# Tuning a minibinder against GldC

The target was the bacterial gliding motility-associated protein GldC: MKKSEIKFIVSLDDNNLPEQLHWRADDSGMEGEKECKAVMLALFDKKDQTTMRIDLWTKEMLVEEMQQFFFEMYMSMADTYMNATNNKEHADKMKSFAREFGKEVNLIK

The starting design was a minibinder of 66 residues: RERLEAGYINVSVYSLNDDDGELAEYPPTVYMERAIDDDGDDVLRLRVYWEVNGEEREIDIYILLR

Predicted structure:
């Protein structure tokens, strides 16, 4: 069985708060690590069929950046849903919500 | 410009109730500490505890620490 890892690395300040986040993925063509301000994971457990969410963000993450991140996540989740289920009607409803959110937070017109 | 204040780390657990299809939340208790993993790497260890129908669940999550 071939293994490939995705690693997340956190750097903490003197108060043990996330100050920097880096990530890398084996077999990705990346050189070194990339820095980000936030990571949001969703894990569907095979045994319990529960969704575990693990979210990290740094002290430098701004409200506006988090709003952009959520908007872009909503849009991309709709695409994933379409690819996984082939249900365009639901995917379009997800995108309609995302666009309304984007308007409410002044990201799009 | 406004910084986010709370949470920097969030862990949540959700499921649908098989009997009635209602969304269930299993709010975990999370403890965070610095540790060294089995490979000798410095890690941030999140010890996560929650309960499903009276049964305790636990998991350790290891995040590389720099």
């Amino acid at each position: 069985m071939k293994k490939s890892e995705i690693k997340f690395i956190v750097s903490l300040d003197d108060n043990n708060l996330p100050e920097q986040l880096h990530w890398r993925a084996d077999d990705s063509g990346m050189e070194g690590e990339k820095e980000c301000k936030a990571v949001m994971l969703a894990l569907f457990d095979k045994k319990d069929q529960t969704t575990m969410r693990i979210d990290l963000w740094t002290k430098e993450m701004l409200v506006e950046e988090m709003q952009q991140f959520f908007f872009e996540m909503y849009m991309s989740m709709a695409d994933t849903y379409m690819n996984a289920t082939n249900n365009k009607e639901h995917a379009d409803k997800m995108k309609s919500f995302a666009r309304e959110f984007g308007k409410e937070v002044n990201l799009i017109k | 410009r406004e910084r986010l204040e709370a949470g920097y780390i969030n862990v949540s657990v959700y499921s649908l109730n098989d009997d009635d299809g209602e969304l269930a939340e299993y709010p975990p208790t999370v403890y965070m500490e610095r540790a060294i993993d089995d490979d000798g790497d410095d890690v941030l260890r999140l010890r996560v505890y929650w309960e499903v129908n009276g049964e305790e669940r636990e998991i350790d999550i290891y995040i590389l620490l720099r």

The site centered on two target strands. The binder's first strand paired with the backbone from target Thr51 to Trp57, and its fifth strand with target Phe8 and Val10. Binder side chains covered the hydrophobic target residues Val10, Leu12, Met52, Ile54 and Leu56, while the binder's N-terminal loop lay against target Met61 and Val63.

All structures and outcomes here were computed rather than measured, with each effect drawn from a comparison of predicted interfaces.

## 1. Ile63Leu

Against the target, the Ile63Leu form was predicted to perform better than the starting design. In the binder's fifth strand, both side chains rested on target Val10 and Leu56. Leucine branches farther from the backbone, which may have suited this nonpolar patch. Binder Val11 also gained contact with target Met52, and the variant became the running best.

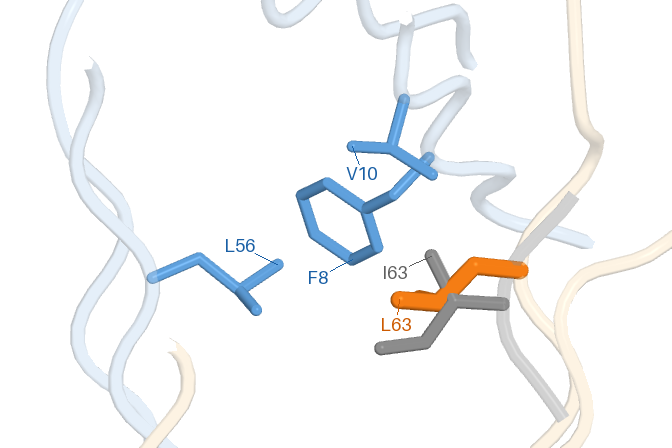
Ile63Leu near target Phe8, Val10 and Leu56, with the old side chain gray, the new one orange and target residues blue. Each close-up shows one of several predicted models, with close polar atoms joined by dashes; some don't hold up in repeat predictions, and the text doesn't count them.

## 2. Val11Arg

With Val11Arg, modelled binding came out far weaker than for the running best. This first-strand valine had touched target Met52, and with arginine the binder could not be placed reliably. A long, charged side chain was probably hard to accommodate beside methionine, so valine stayed.

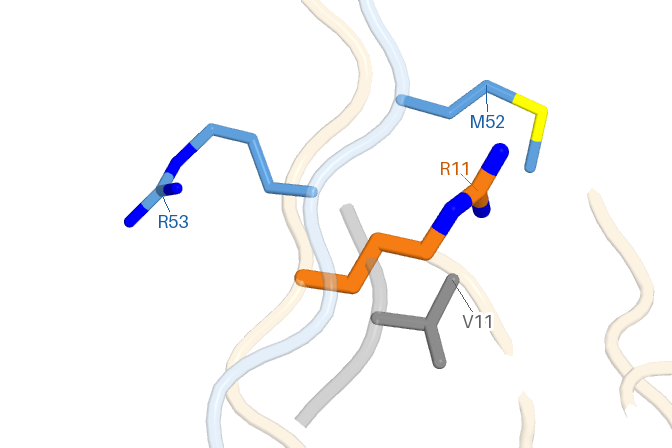
Val11Arg with target Met52 and Arg53.

## 3. Leu63Gln

For predicted binding to the target, Leu63Gln was very harmful. Leucine had covered target Val10 and Leu56, whereas glutamine gave no dependable model of the complex. Burying a polar amide among hydrocarbons would leave it without hydrogen-bond partners, a likely cause. Leucine was retained.

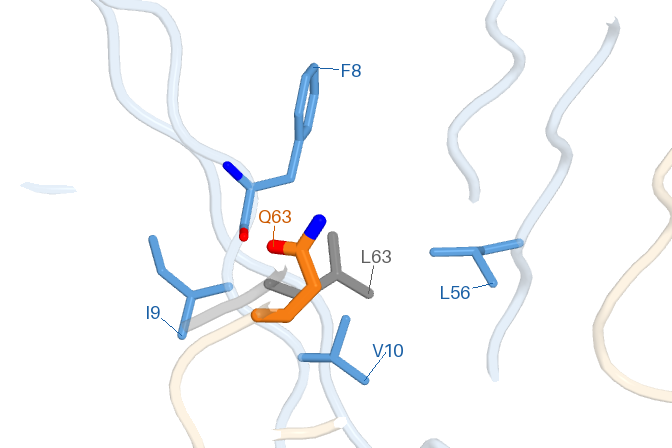
Leu63Gln with target Phe8, Ile9, Val10 and Leu56.

## 4. Gly7Arg

The Gly7Arg change was roughly neutral for computed binding. In the loop before the binder's first strand, glycine and arginine alike only grazed target Trp57. Binder Leu63 lost its contact with target Leu56 at no evident cost. The mutation was not carried forward.

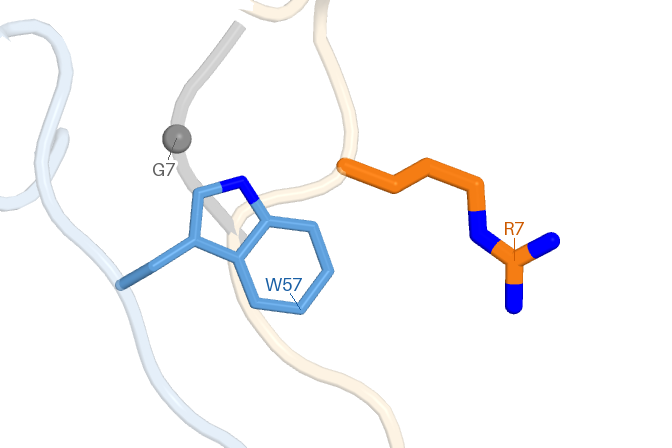
Gly7Arg near target Trp57, with the old binder laid onto the new pose.

## 5. Trp50Tyr

The Trp50Tyr form was predicted to perform far better than the running best, and replaced it. From the binder's fourth strand, either ring lay against target Met52. Elsewhere, binder Ala6 gained a backbone hydrogen bond to target Trp57, and binder Tyr8 settled against target Asp55, while binder Asn10 lost a hydrogen bond to that aspartate. The smaller ring may have let the binder seat itself better along the target strand.

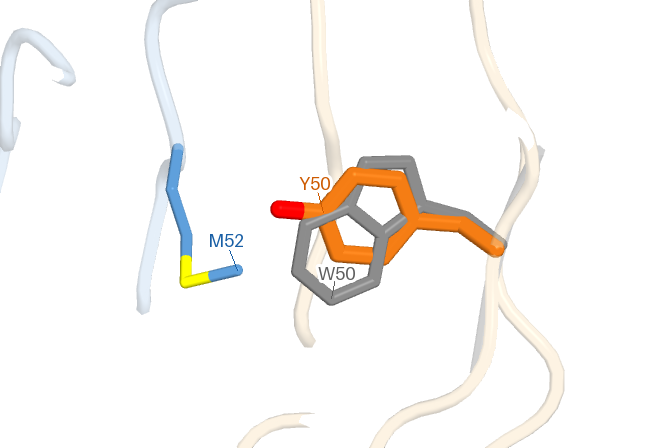
Trp50Tyr beside target Met52.

## 6. Ser12Leu/Leu64Trp

With Ser12Leu/Leu64Trp, predicted binding came out weaker than for the running best. Binder position 12 kept its backbone pairing with target Arg53. Position 64 still paired with target Phe8 and Val10 and leaned on target Lys7 and Ile9. Binder Met32 reached target Asn16, but binder Tyr14 lost contact with target Arg53. The loss could not be assigned to either mutation alone, and neither was kept.

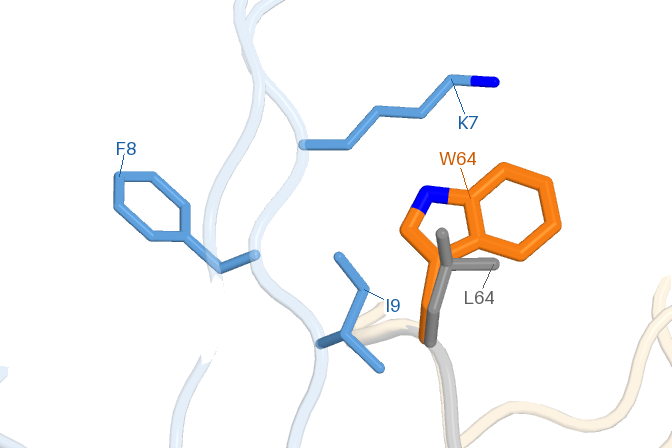
Leu64Trp with target Lys7, Phe8 and Ile9.

## 7. Gly7Leu

For modelled binding, Gly7Leu was very harmful. Glycine had lightly brushed target Leu17, Pro18 and Trp57 through Lys59, but leucine found no stable partner. Binder Ala6 lost its hydrogen bond to target Trp57, and binder Tyr8 and Ile9 parted from target Asp55 and Pro18, respectively. Arginine had been tolerated here before Trp50Tyr, so the loop may since have settled closer to the target, leaving less room. Glycine stayed.

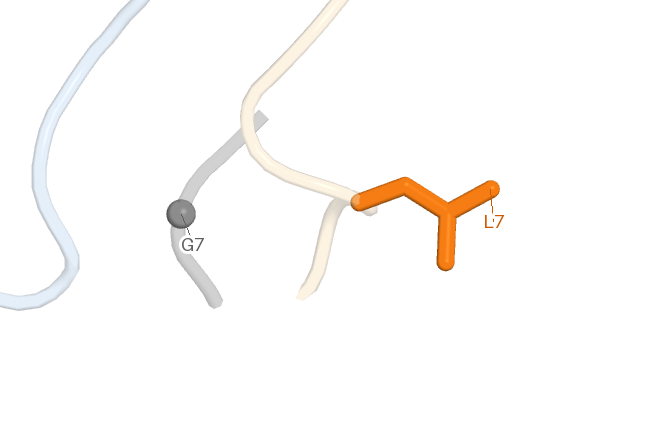
Gly7Leu, with the old binder laid onto the new pose and no target residue near enough to draw.

## 8. Gly7Lys

The Gly7Lys change badly hurt predicted binding and was discarded. Lysine did reach target Leu17, binder Tyr8 met target Leu17 and Pro18, and binder Leu4 exchanged target Trp57 for Asn16. However, binder Glu2 lost both its backbone hydrogen bond and its packing with target Val63. The new contacts seemed to reflect a displaced loop.

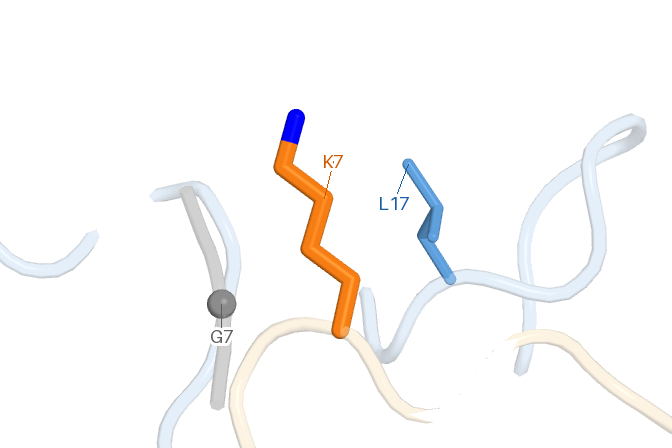
Gly7Lys near target Leu17, with the old binder superimposed on the new pose.

## 9. Ser12His

Against the target, the Ser12His form was predicted to perform far worse than the running best. The backbone hydrogen bond from this first-strand position to target Arg53 survived, and binder Ser15 gained a hydrogen bond to the backbone of target Gln49. These contacts did not explain the drop. Serine was retained.

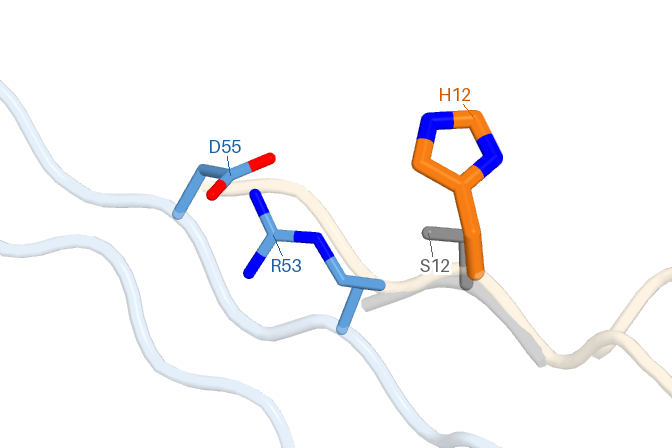
Ser12His with target Arg53 and Asp55.

## 10. Tyr8Ile

With Tyr8Ile, computed binding came out far weaker than for the running best. At the start of the binder's first strand, isoleucine preserved the backbone pairing and packing with target Trp57 but lost target Asp55. Binder Ala6, Tyr14 and Leu63 also lost their respective contacts with target Trp57, Arg53 and Leu56. A short, branched side chain apparently could not replace the broad ring, and tyrosine stayed.

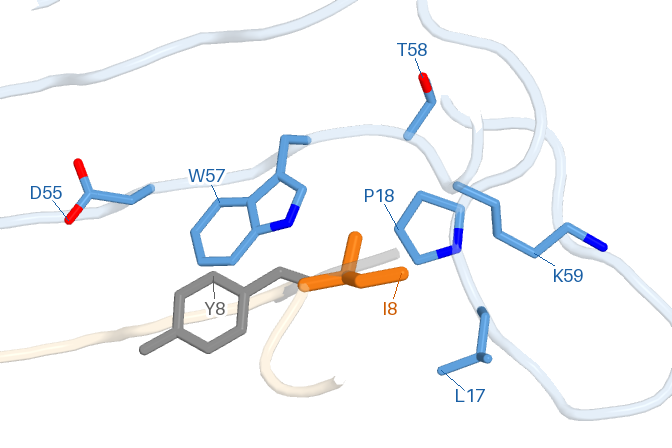
Tyr8Ile among target Leu17, Pro18, Asp55, Trp57, Thr58 and Lys59.

## 11. Tyr8Phe

For predicted binding, Tyr8Phe was harmful, though less so than Tyr8Ile. Phenylalanine likewise held target Trp57 and lost Asp55. Binder Asn10 regained a hydrogen bond to that aspartate, while binder Tyr14 came away from target Arg53. Together, the two variants suggested that both the ring and its hydroxyl contributed. Tyrosine remained.

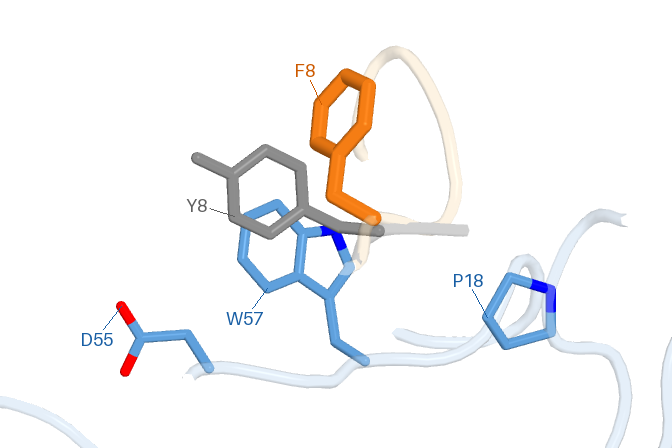
Tyr8Phe with target Pro18, Asp55 and Trp57.

## 12. Val13Ile/Tyr26Leu

The Val13Ile/Tyr26Leu change helped modelled binding, and this variant became the running best. In the binder's first strand, Ile13 lay on target Thr50 and Met52 as valine had, while loop position 26 only skimmed that threonine before and after. Binder Val52 gained contact with target Asp48. A fuller side chain at 13 or a smaller one at 26 might have improved the fit, but neither was tested alone.

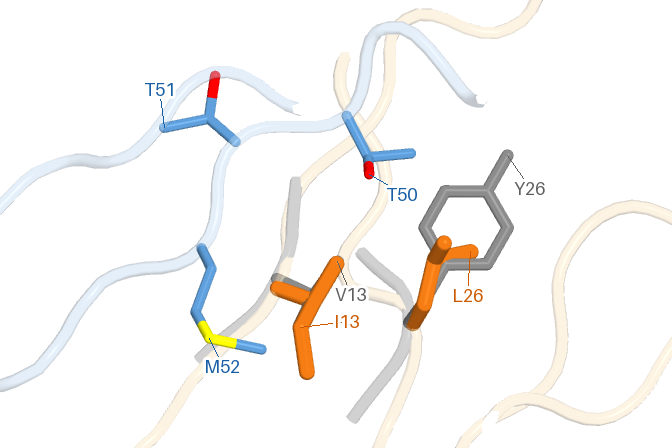
Val13Ile/Tyr26Leu with target Thr50, Thr51 and Met52.

## 13. Gly7Ala

The Gly7Ala form was predicted to perform far worse than the running best and was dropped. Of glycine's faint contacts, alanine retained only target Trp57. Binder Tyr8, Ile13 and Leu44 lost their packing on target Asp55, Thr50 and Leu12, respectively, although binder Leu4 reached target Met66 and binder Asn10 hydrogen-bonded to target Asp55. Even a methyl group appeared to unsettle this arrangement.

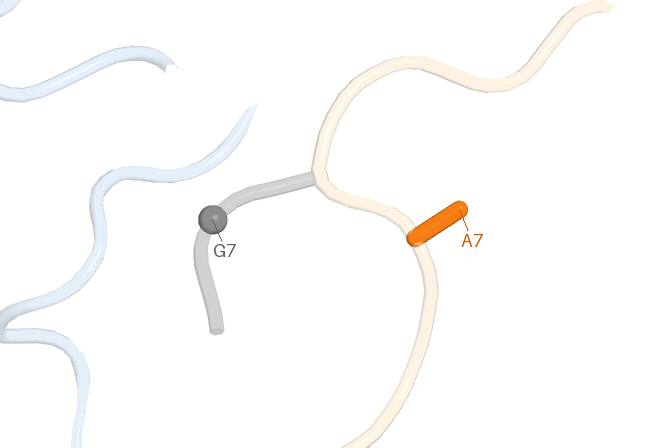
Gly7Ala, with the old binder laid onto the new pose and no target residue close enough to show.

## 14. Gly7Asn

With Gly7Asn, predicted binding came out far weaker than for the running best. Asparagine merely grazed target Trp57, and again binder Leu4 gained target Met66 while binder Tyr8 lost target Asp55. Asparagine can often adopt backbone angles favored by glycine, so the result hinted that space was the constraint once binder Tyr50 was present. Glycine was kept.

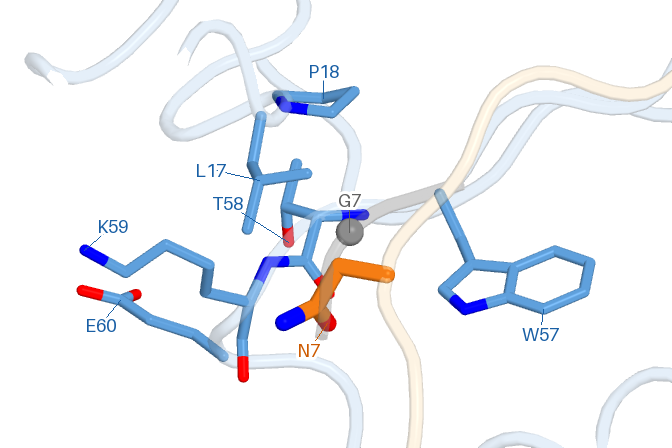
Gly7Asn with target Leu17, Pro18 and Trp57 through Glu60.

## 15. Asn10His

For computed binding, Asn10His was essentially inconsequential. Both residues paired with target Asp55 through the backbone of the binder's first strand, which probably made the side chain less important. The running best kept asparagine.

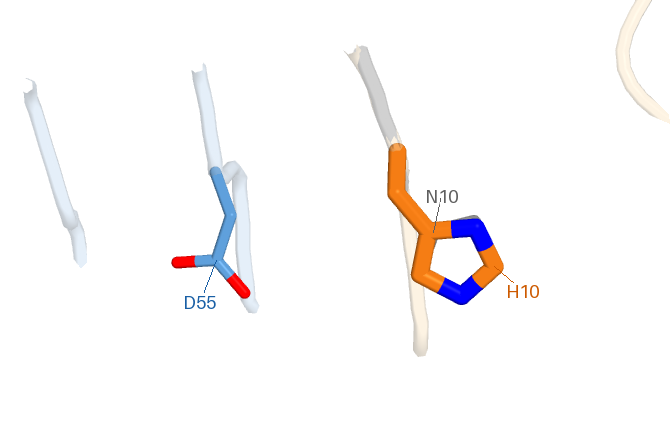
Asn10His beside target Asp55.

## 16. Arg34Ser

The Arg34Ser change was about neutral for predicted binding and was not adopted. Arginine, on the binder's third strand, had only marginal contact with target Leu12 and Asn16, and serine made none that persisted. Neither length nor charge seemed to contribute much here.

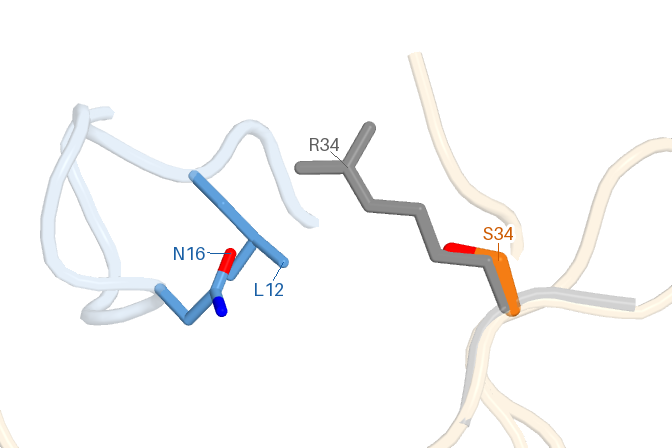
Arg34Ser with target Leu12 and Asn16.

## 17. Arg34His

Against the target, the Arg34His form was predicted to perform on a par with the running best. Like arginine, histidine just brushed target Leu12 and Asn16, consistent with a tolerant position at the rim. Arginine stayed.

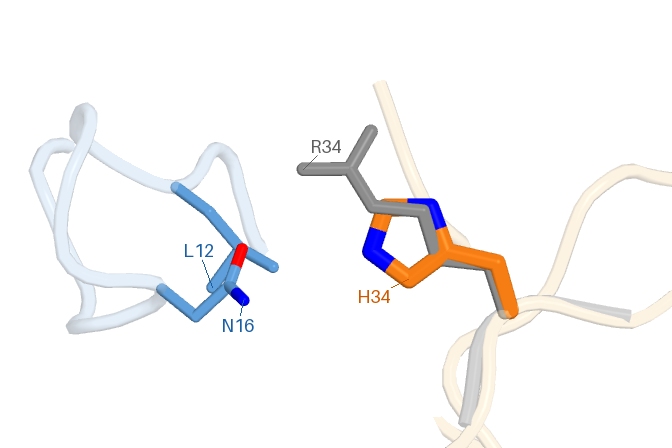
Arg34His with target Leu12 and Asn16.

## The final design and what GldC favored

The best design overall was variant 12, which carried Val13Ile/Tyr26Leu/Trp50Tyr/Ile63Leu. Its interface was modelled with confidence, and it was predicted to bind far better than the starting design.

Its sequence was: RERLEAGYINVSIYSLNDDDGELAELPPTVYMERAIDDDGDDVLRLRVYYEVNGEEREIDIYLLLR

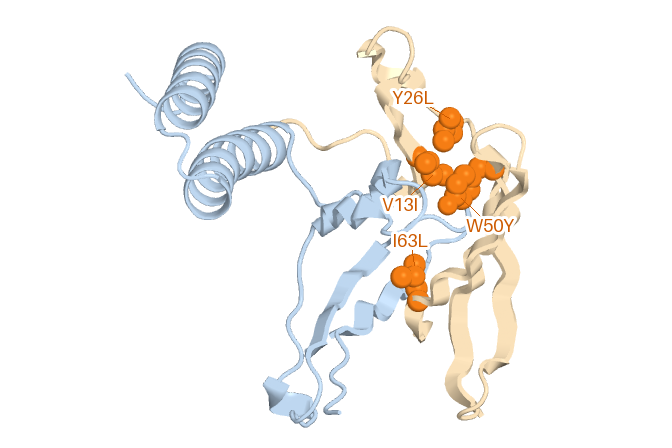
The whole final complex, with the target pale blue, the binder pale orange and side chains that differ from the start as orange spheres.

The predictions favored a binder that paired with both target strands, through the backbones of binder residues 8, 10, 12 and 14 on one side and 64 and 66 on the other. Target Met52 was best served by binder Val11, an aliphatic residue at 13 and tyrosine rather than tryptophan at 50. Target Val10 and Leu56 favored leucine at binder position 63, and target Asp55 and Trp57 favored tyrosine at binder position 8. Binder Leu44, Ile61 and Leu65 added hydrophobic cover, and binder Arg1, Arg57 and Arg66 formed salt bridges with target Glu64, Asp48 and Glu33, although none of these positions was varied.

The predictions argued against a charged or polar side chain at binder positions 11 and 63, histidine in place of Ser12, and, with Tyr50 present, every tested replacement of Gly7. Binder positions 10 and 34 accepted the mutations tried with little predicted effect.